Changing a nanobody against an HxlR-type helix-turn-helix protein

The target was an HTH hxlR-type domain-containing protein from Eubacteriales.

Target sequence: MADIKIKKDHCPLILTHSLIGGKWKLKILWHILQGDNRFSELKKEIPGISEKVLYSNLKELEDARLLYREVIKEKKPSVIRYRLSEEGVEVRALIDAAHRFANRYAKKHIHTKK

Starting nanobody, numbered sequentially along the chain: QVQLVESGGGLVQAGGSLRLSCAASGATFLILATTWFRQAPGKEREFVAAVRDYNGKTTYLPSVKGRFTISRDNAKNTVYLQMSSLKPEDTAVYYCGGSRIAAPGRLSDVDYWGQGTQVTVSS

Folding the sequences together gives this model.
Amino acid sequence: MADIKIKKDHCPLILTHSLIGGKWKLKILWHILQGDNRFSELKKEIPGISEKVLYSNLKELEDARLLYREVIKEKKPSVIRYRLSEEGVEVRALIDAAHRFANRYAKKHIHTKK
Amino acid sequence: QVQLVESGGGLVQAGGSLRLSCAASGATFLILATTWFRQAPGKEREFVAAVRDYNGKTTYLPSVKGRFTISRDNAKNTVYLQMSSLKPEDTAVYYCGGSRIAAPGRLSDVDYWGQGTQVTVSS
Repeated sequence: MADIKIKKDHCPLILTHSLIGGKWKLKILWHILQGDNRFSELKKEIPGISEKVLYSNLKELEDARLLYREVIKEKKPSVIRYRLSEEGVEVRALIDAAHRFANRYAKKHIHTKK
Repeated sequence: QVQLVESGGGLVQAGGSLRLSCAASGATFLILATTWFRQAPGKEREFVAAVRDYNGKTTYLPSVKGRFTISRDNAKNTVYLQMSSLKPEDTAVYYCGGSRIAAPGRLSDVDYWGQGTQVTVSS
């Protein structure tokens, strides 16, 4: 049985932040949900992320059991892909809610949206 | 648990049409894309079509493009494969697959399988 390295919290919001918080994790998950599931694709599609930062965030998401690395042996050289766990797919609902909230907020309070 | 149930298979003459259904139940939020694969006797399962849940984008095996249409009814958690201009070469067991990958095309991309429905096209 693998140990989970995340400290126990009795507040669900603190746990959620520890799993998917920060600048990059929701963006990474969002792109994987869109089909960008290789390191090179994620690096290309996420502006401003360095390879080192992308690698460390993917490791943290893997340690949180939200995704795992998959080796596709049918190709040479072997291809590494990230596949969402069932828990990782559940974050989709959070991303969708965040999108709706941010869009409504921006309509009321931000007049130039990119 | 995700359950996928195919229906709509049968015997049809060449040039005819069939509509296959794939009804999903259980933890259907886990499905990011739904696929159809088919398996003719003595052959491996081959990709036929997929539809992405998020944006409805579709992809097709080239030999069925223009003849088959995949579509999704979100209210019913059901994906359809409308098959027209059927040929004897389309004879196979058709399998519905669900994937936690948004753009599946490989057999290994499928996480959840249905039991299959037989399609037989006679000349």

Nothing was measured in a lab, and both the structures and the effects of the changes were computed.

The binder with A102G+R106Q was a weaker predicted hit than the starting design, which remained the current lead. In CDR3, R106 had packed against the target's I72, close to the like-charged K75. Glutamine removed that charge but only grazed the loop, while position 102 stayed in light contact. Lost packing may have mattered, though the two changes were not separated.

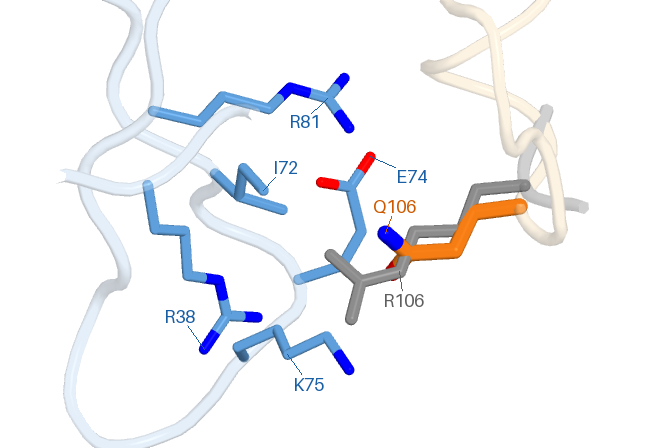
R106Q near target R38, I72, E74, K75 and R81, with the old side chain gray, the new one orange and target residues blue. The close-ups each come from a single predicted structure, whose polar contacts are dashed; a bond that most other predictions lack is treated as absent in the text.

For Y112Q, predicted binding decreased. Y112 in CDR3 had hydrogen-bonded to the target's E86, and the variant could not be placed reliably. Glutamine can also donate hydrogen bonds, so tyrosine's reach or rigidity probably mattered.

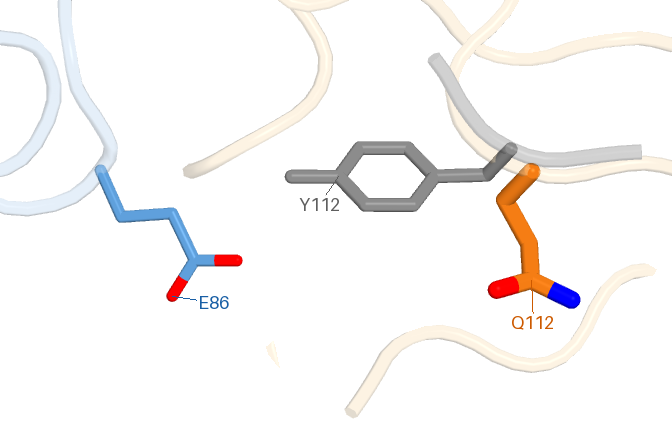
Y112Q beside target E86.

The modelled affinity of the S108T variant came out even with the current lead, and serine stayed. Both residues bonded to the target's R83 through the backbone, which may explain why an extra methyl group mattered little.

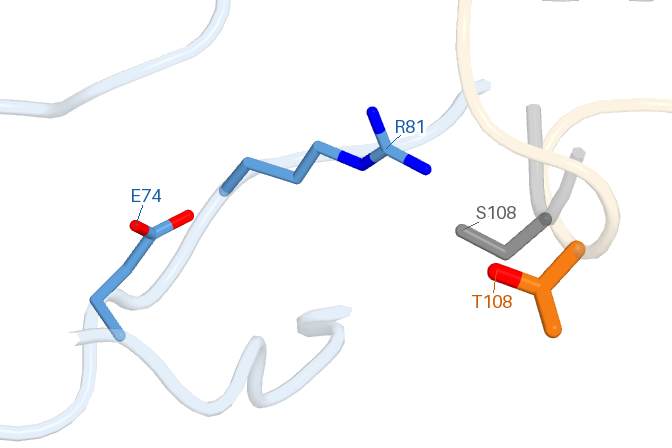
S108T beside target E74 and R81.

The binder with F29L+D53G was a far weaker predicted hit. F29 in CDR1 had rested against the target's E90, and D53 in CDR2 had formed a salt bridge with its R92. The variant gave up both an aromatic ring and a charge and had no dependable pose, but either change could have been responsible.

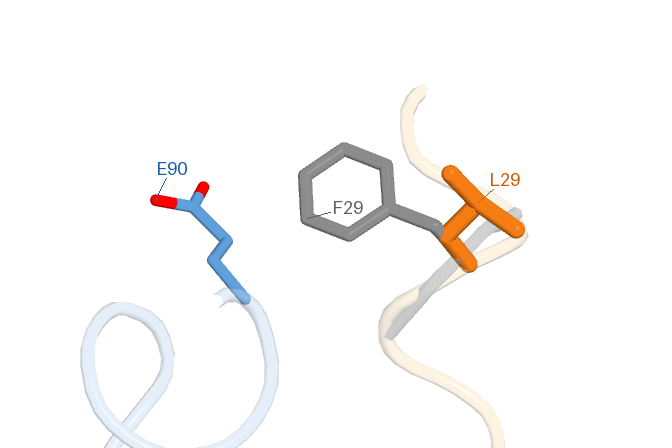
F29L beside target E90.

With R100F, computed binding fell sharply, and no credible pose emerged. R100 in CDR3 had hydrogen-bonded to the target's Y68 and L84 backbone while lying along S85, E86 and V89. A phenyl ring can pack but cannot supply those bonds, so the site seemed to need arginine's flexible stem and polar tip.

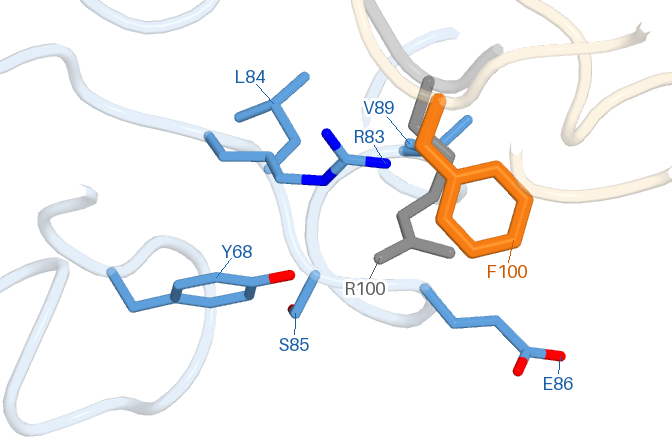
R100F among target Y68, R83, L84, S85, E86 and V89.

The expected affinity of the L30I variant came out behind the current lead. L30 in CDR1 had packed against E86 and V89 on a target helix. Isoleucine is equally large and similarly hydrophobic, so shape may have mattered, but the pose was too uncertain to show how.

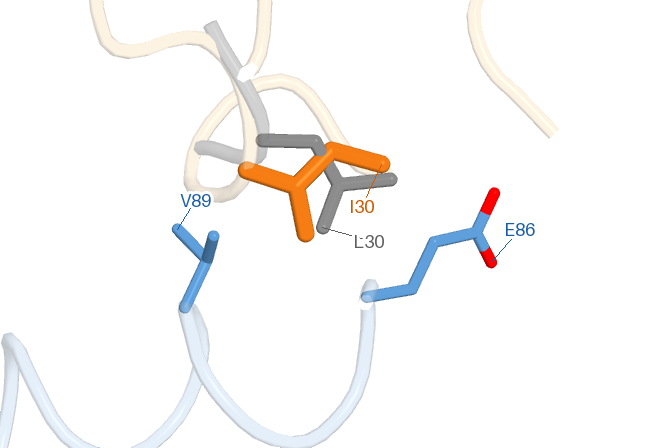
L30I beside target E86 and V89.

The binder with F29Y was a comparable predicted hit, and phenylalanine was retained. Tyrosine preserved the packing on the target's E90 and added a hydrogen bond to it. Such a bond may barely repay the cost of displacing water.

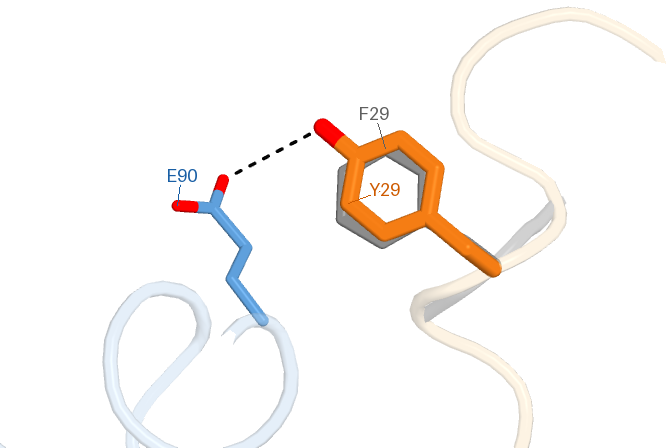
F29Y beside target E90.

For L30V+R52N+R106Q, predicted binding increased, and this variant became the current lead. V30 kept contact with the target's E86 but not V89. In CDR2, N52 gave up arginine's bond to the target's Q34 backbone and only brushed L33. Q106 lay against the target's E74, without the former charge near K75.

Nearby, the binder's I31 gained a backbone hydrogen bond to the target's R92, and its Y54 packed against L33 and R92. Smaller side chains may have let the loops settle better, although no single change could be credited.

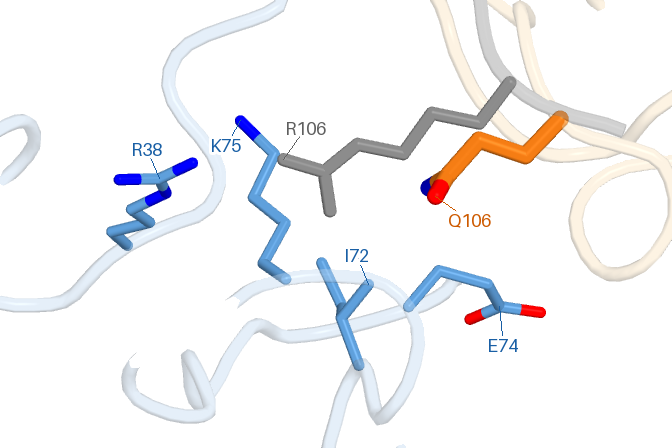
R106Q near target R38, I72, E74 and K75.

The modelled affinity of the N52W+A102W+D109W variant came out far behind, with no trustworthy pose. N52 and A102 had sat lightly against the target around L33, where tryptophans may not have fitted. D109 in CDR3 had formed a salt bridge with the target's R81, which tryptophan cannot do, as well as a backbone bond to R83.

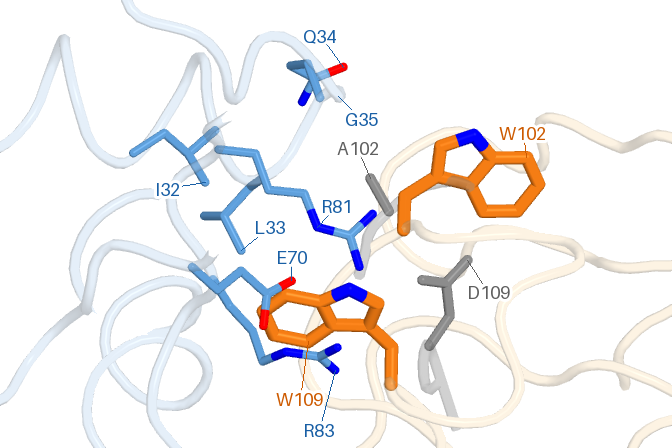
D109W and A102W laid onto the earlier design's pose, near target I32, L33, Q34, G35, E70, R81 and R83.

The binder with V30N+L32W+I101Q was a far weaker predicted hit, and its pose shifted. N30 left the target's E86. W32 in CDR1 spread over the target's W30, L33, Q34 and R92 but lost leucine's contact with V89. Q101 in CDR3 left the target's R81 and bonded to its L84 backbone. Despite other new bonds, the binder's F29 and Y54 lost packing, suggesting that the added contacts came at the expense of the overall fit.

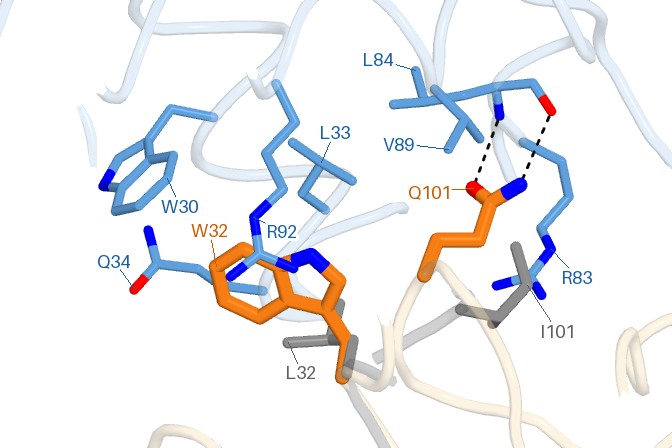
L32W and I101Q with the old binder laid onto the new pose, near target W30, L33, Q34, R83, L84, V89 and R92.

With I101V+L107P, computed binding rose, and both changes entered the current lead. V101 still packed on the target's strand residues R81 and R83. P107 met the target's E74, where leucine had made no lasting contact. The binder's Q106 also reached I72, S108 made a backbone bond to E74, and N52 bonded to the L33 backbone. Proline may have steadied CDR3, though its effect was not isolated.

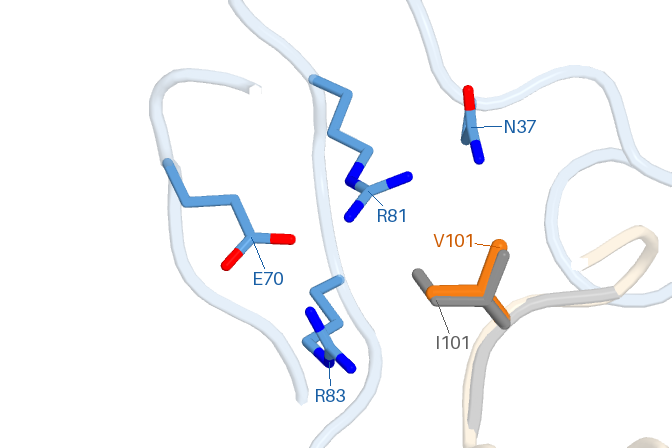
I101V near target N37, E70, R81 and R83.

The expected affinity of the Y54K+N55Q variant came out behind the current lead. Y54 in CDR2 had covered the target's W30, L33, R92 and D96 and hydrogen-bonded to D96. Lysine offered only a salt bridge to D96, while Q55 lost asparagine's bond to the target's Q34. One charge pair apparently could not make up for these losses.

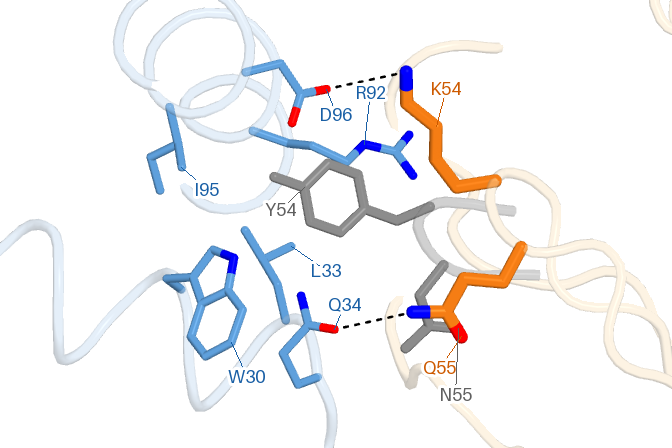
Y54K and N55Q near target W30, L33, Q34, R92, I95 and D96.

The binder with A102G alone was a stronger predicted hit and became the current lead. Glycine, like alanine, only skimmed the target around L33 and G35, but its neighbors adjusted. The binder's A103 packed on G35, R100 paired backbones with L84, and S108 gained a backbone bond to R81. The bonds from binder N55 to target Q34 and from R100 to Y68 were lost. Removing the methyl probably let CDR3 settle better. The same change had been part of the weaker first variant, so its companions appeared to matter.

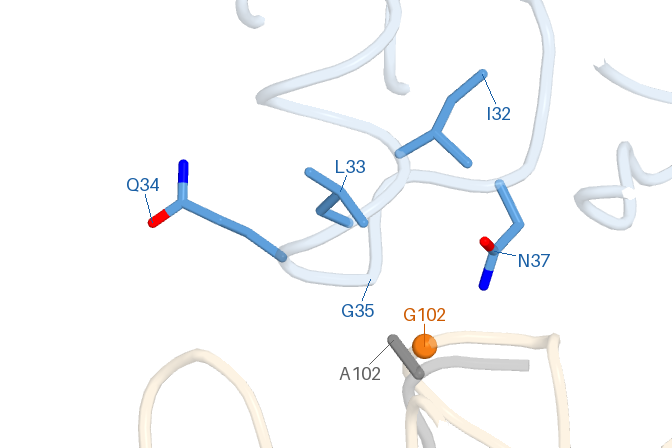
A102G near target I32, L33, Q34, G35 and N37.

For Y54F+A103H+Q106I, predicted binding decreased. F54 kept most of the ring's packing but, lacking a hydroxyl, lost the bond to the target's D96. H103 met the target's G35 as alanine had. I106 lost the target's I72, and the binder's P107 and S108 lost contacts with E74. The cost may have arisen at either site.

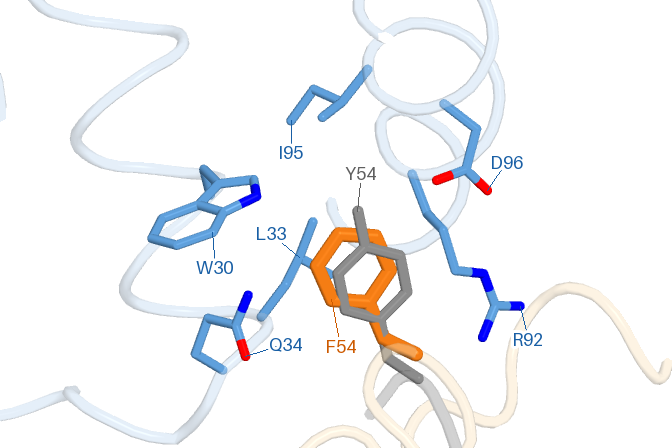
Y54F near target W30, L33, Q34, R92, I95 and D96.

The modelled affinity of the V30L+Q106S variant came out far behind. Leucine packed on the target's E86 just as valine had, so its contacts explained little. The short S106 left the target's I72 and scarcely reached E74, while the binder's P107 lost its packing and R100 its backbone pairing with L84. A loosened CDR3 was a plausible but unproven cause.

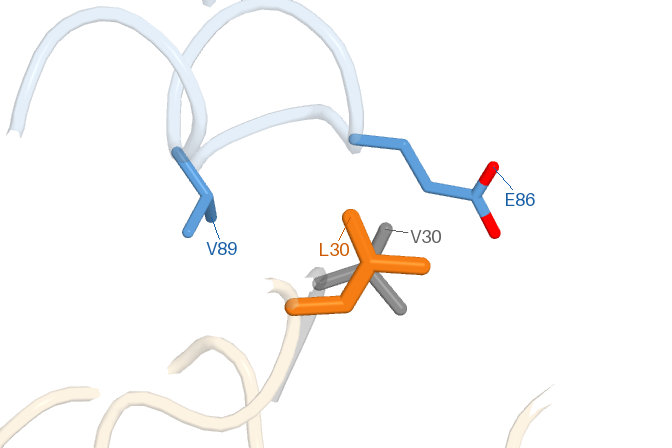
V30L beside target E86 and V89.

The binder with G102D was a far weaker predicted hit, with no reliable pose. G102 had lain next to the target's I32, L33, G35 and N37, where a helix gives way to a loop. Aspartate probably brought bulk and an unpaired charge into too little space.

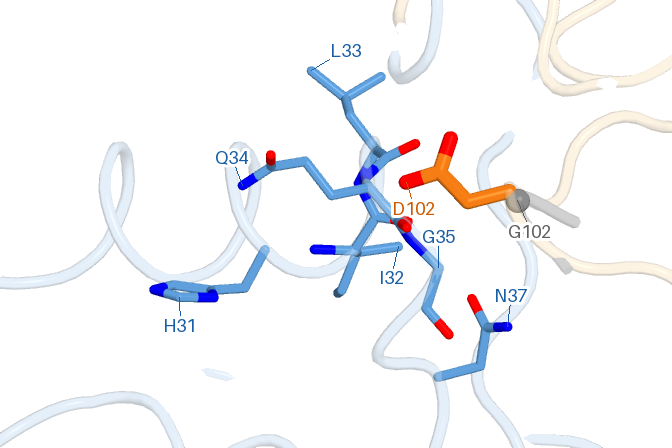
G102D laid onto the earlier design's pose, near target H31, I32, L33, Q34, G35 and N37.

The best design overall carried L30V+R52N+I101V+A102G+R106Q+L107P. It had a confidently modelled interface and was predicted to bind far better than the start.

Final sequence: QVQLVESGGGLVQAGGSLRLSCAASGATFVILATTWFRQAPGKEREFVAAVNDYNGKTTYLPSVKGRFTISRDNAKNTVYLQMSSLKPEDTAVYYCGGSRVGAPGQPSDVDYWGQGTQVTVSS

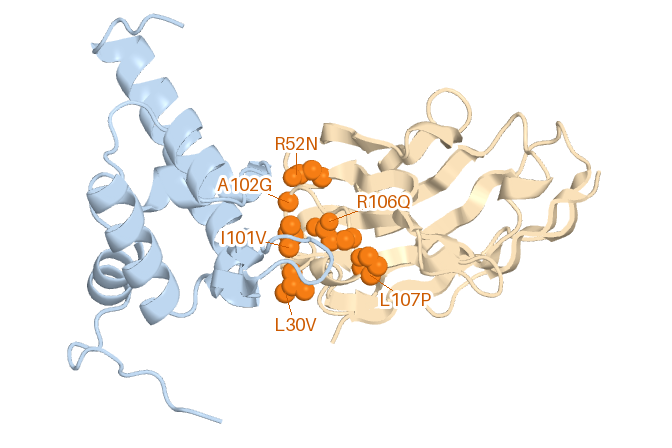
The final complex, with the target pale blue, the binder pale orange and side chains that differ from the start as orange spheres.

Against the target's helices, the predictions favored an aromatic ring at binder position 29 on E90, a compact valine at 30 on E86, and leucine at 32 on L33 and V89. They favored tyrosine at 54, packing from W30 to R92 and bonding to D96, and another at 112 bonding to E86. Along the target's strand, the preferred design placed R100 against R83 through V89, V101 and the S108 backbone against R81 and R83, and the acidic D109 and D111 opposite those two arginines. Glycine suited position 102, while Q106 and P107 covered the target's I72 and E74 loop.

The predictions argued against adding bulk or charge at 102, replacing R100 with a nonpolar ring, or giving up either tyrosine. Combinations that introduced tryptophans, removed interface aspartates or shortened Q106 also fared poorly. Overall, they favored modest side chains that let the loops lie close and form backbone hydrogen bonds with the target.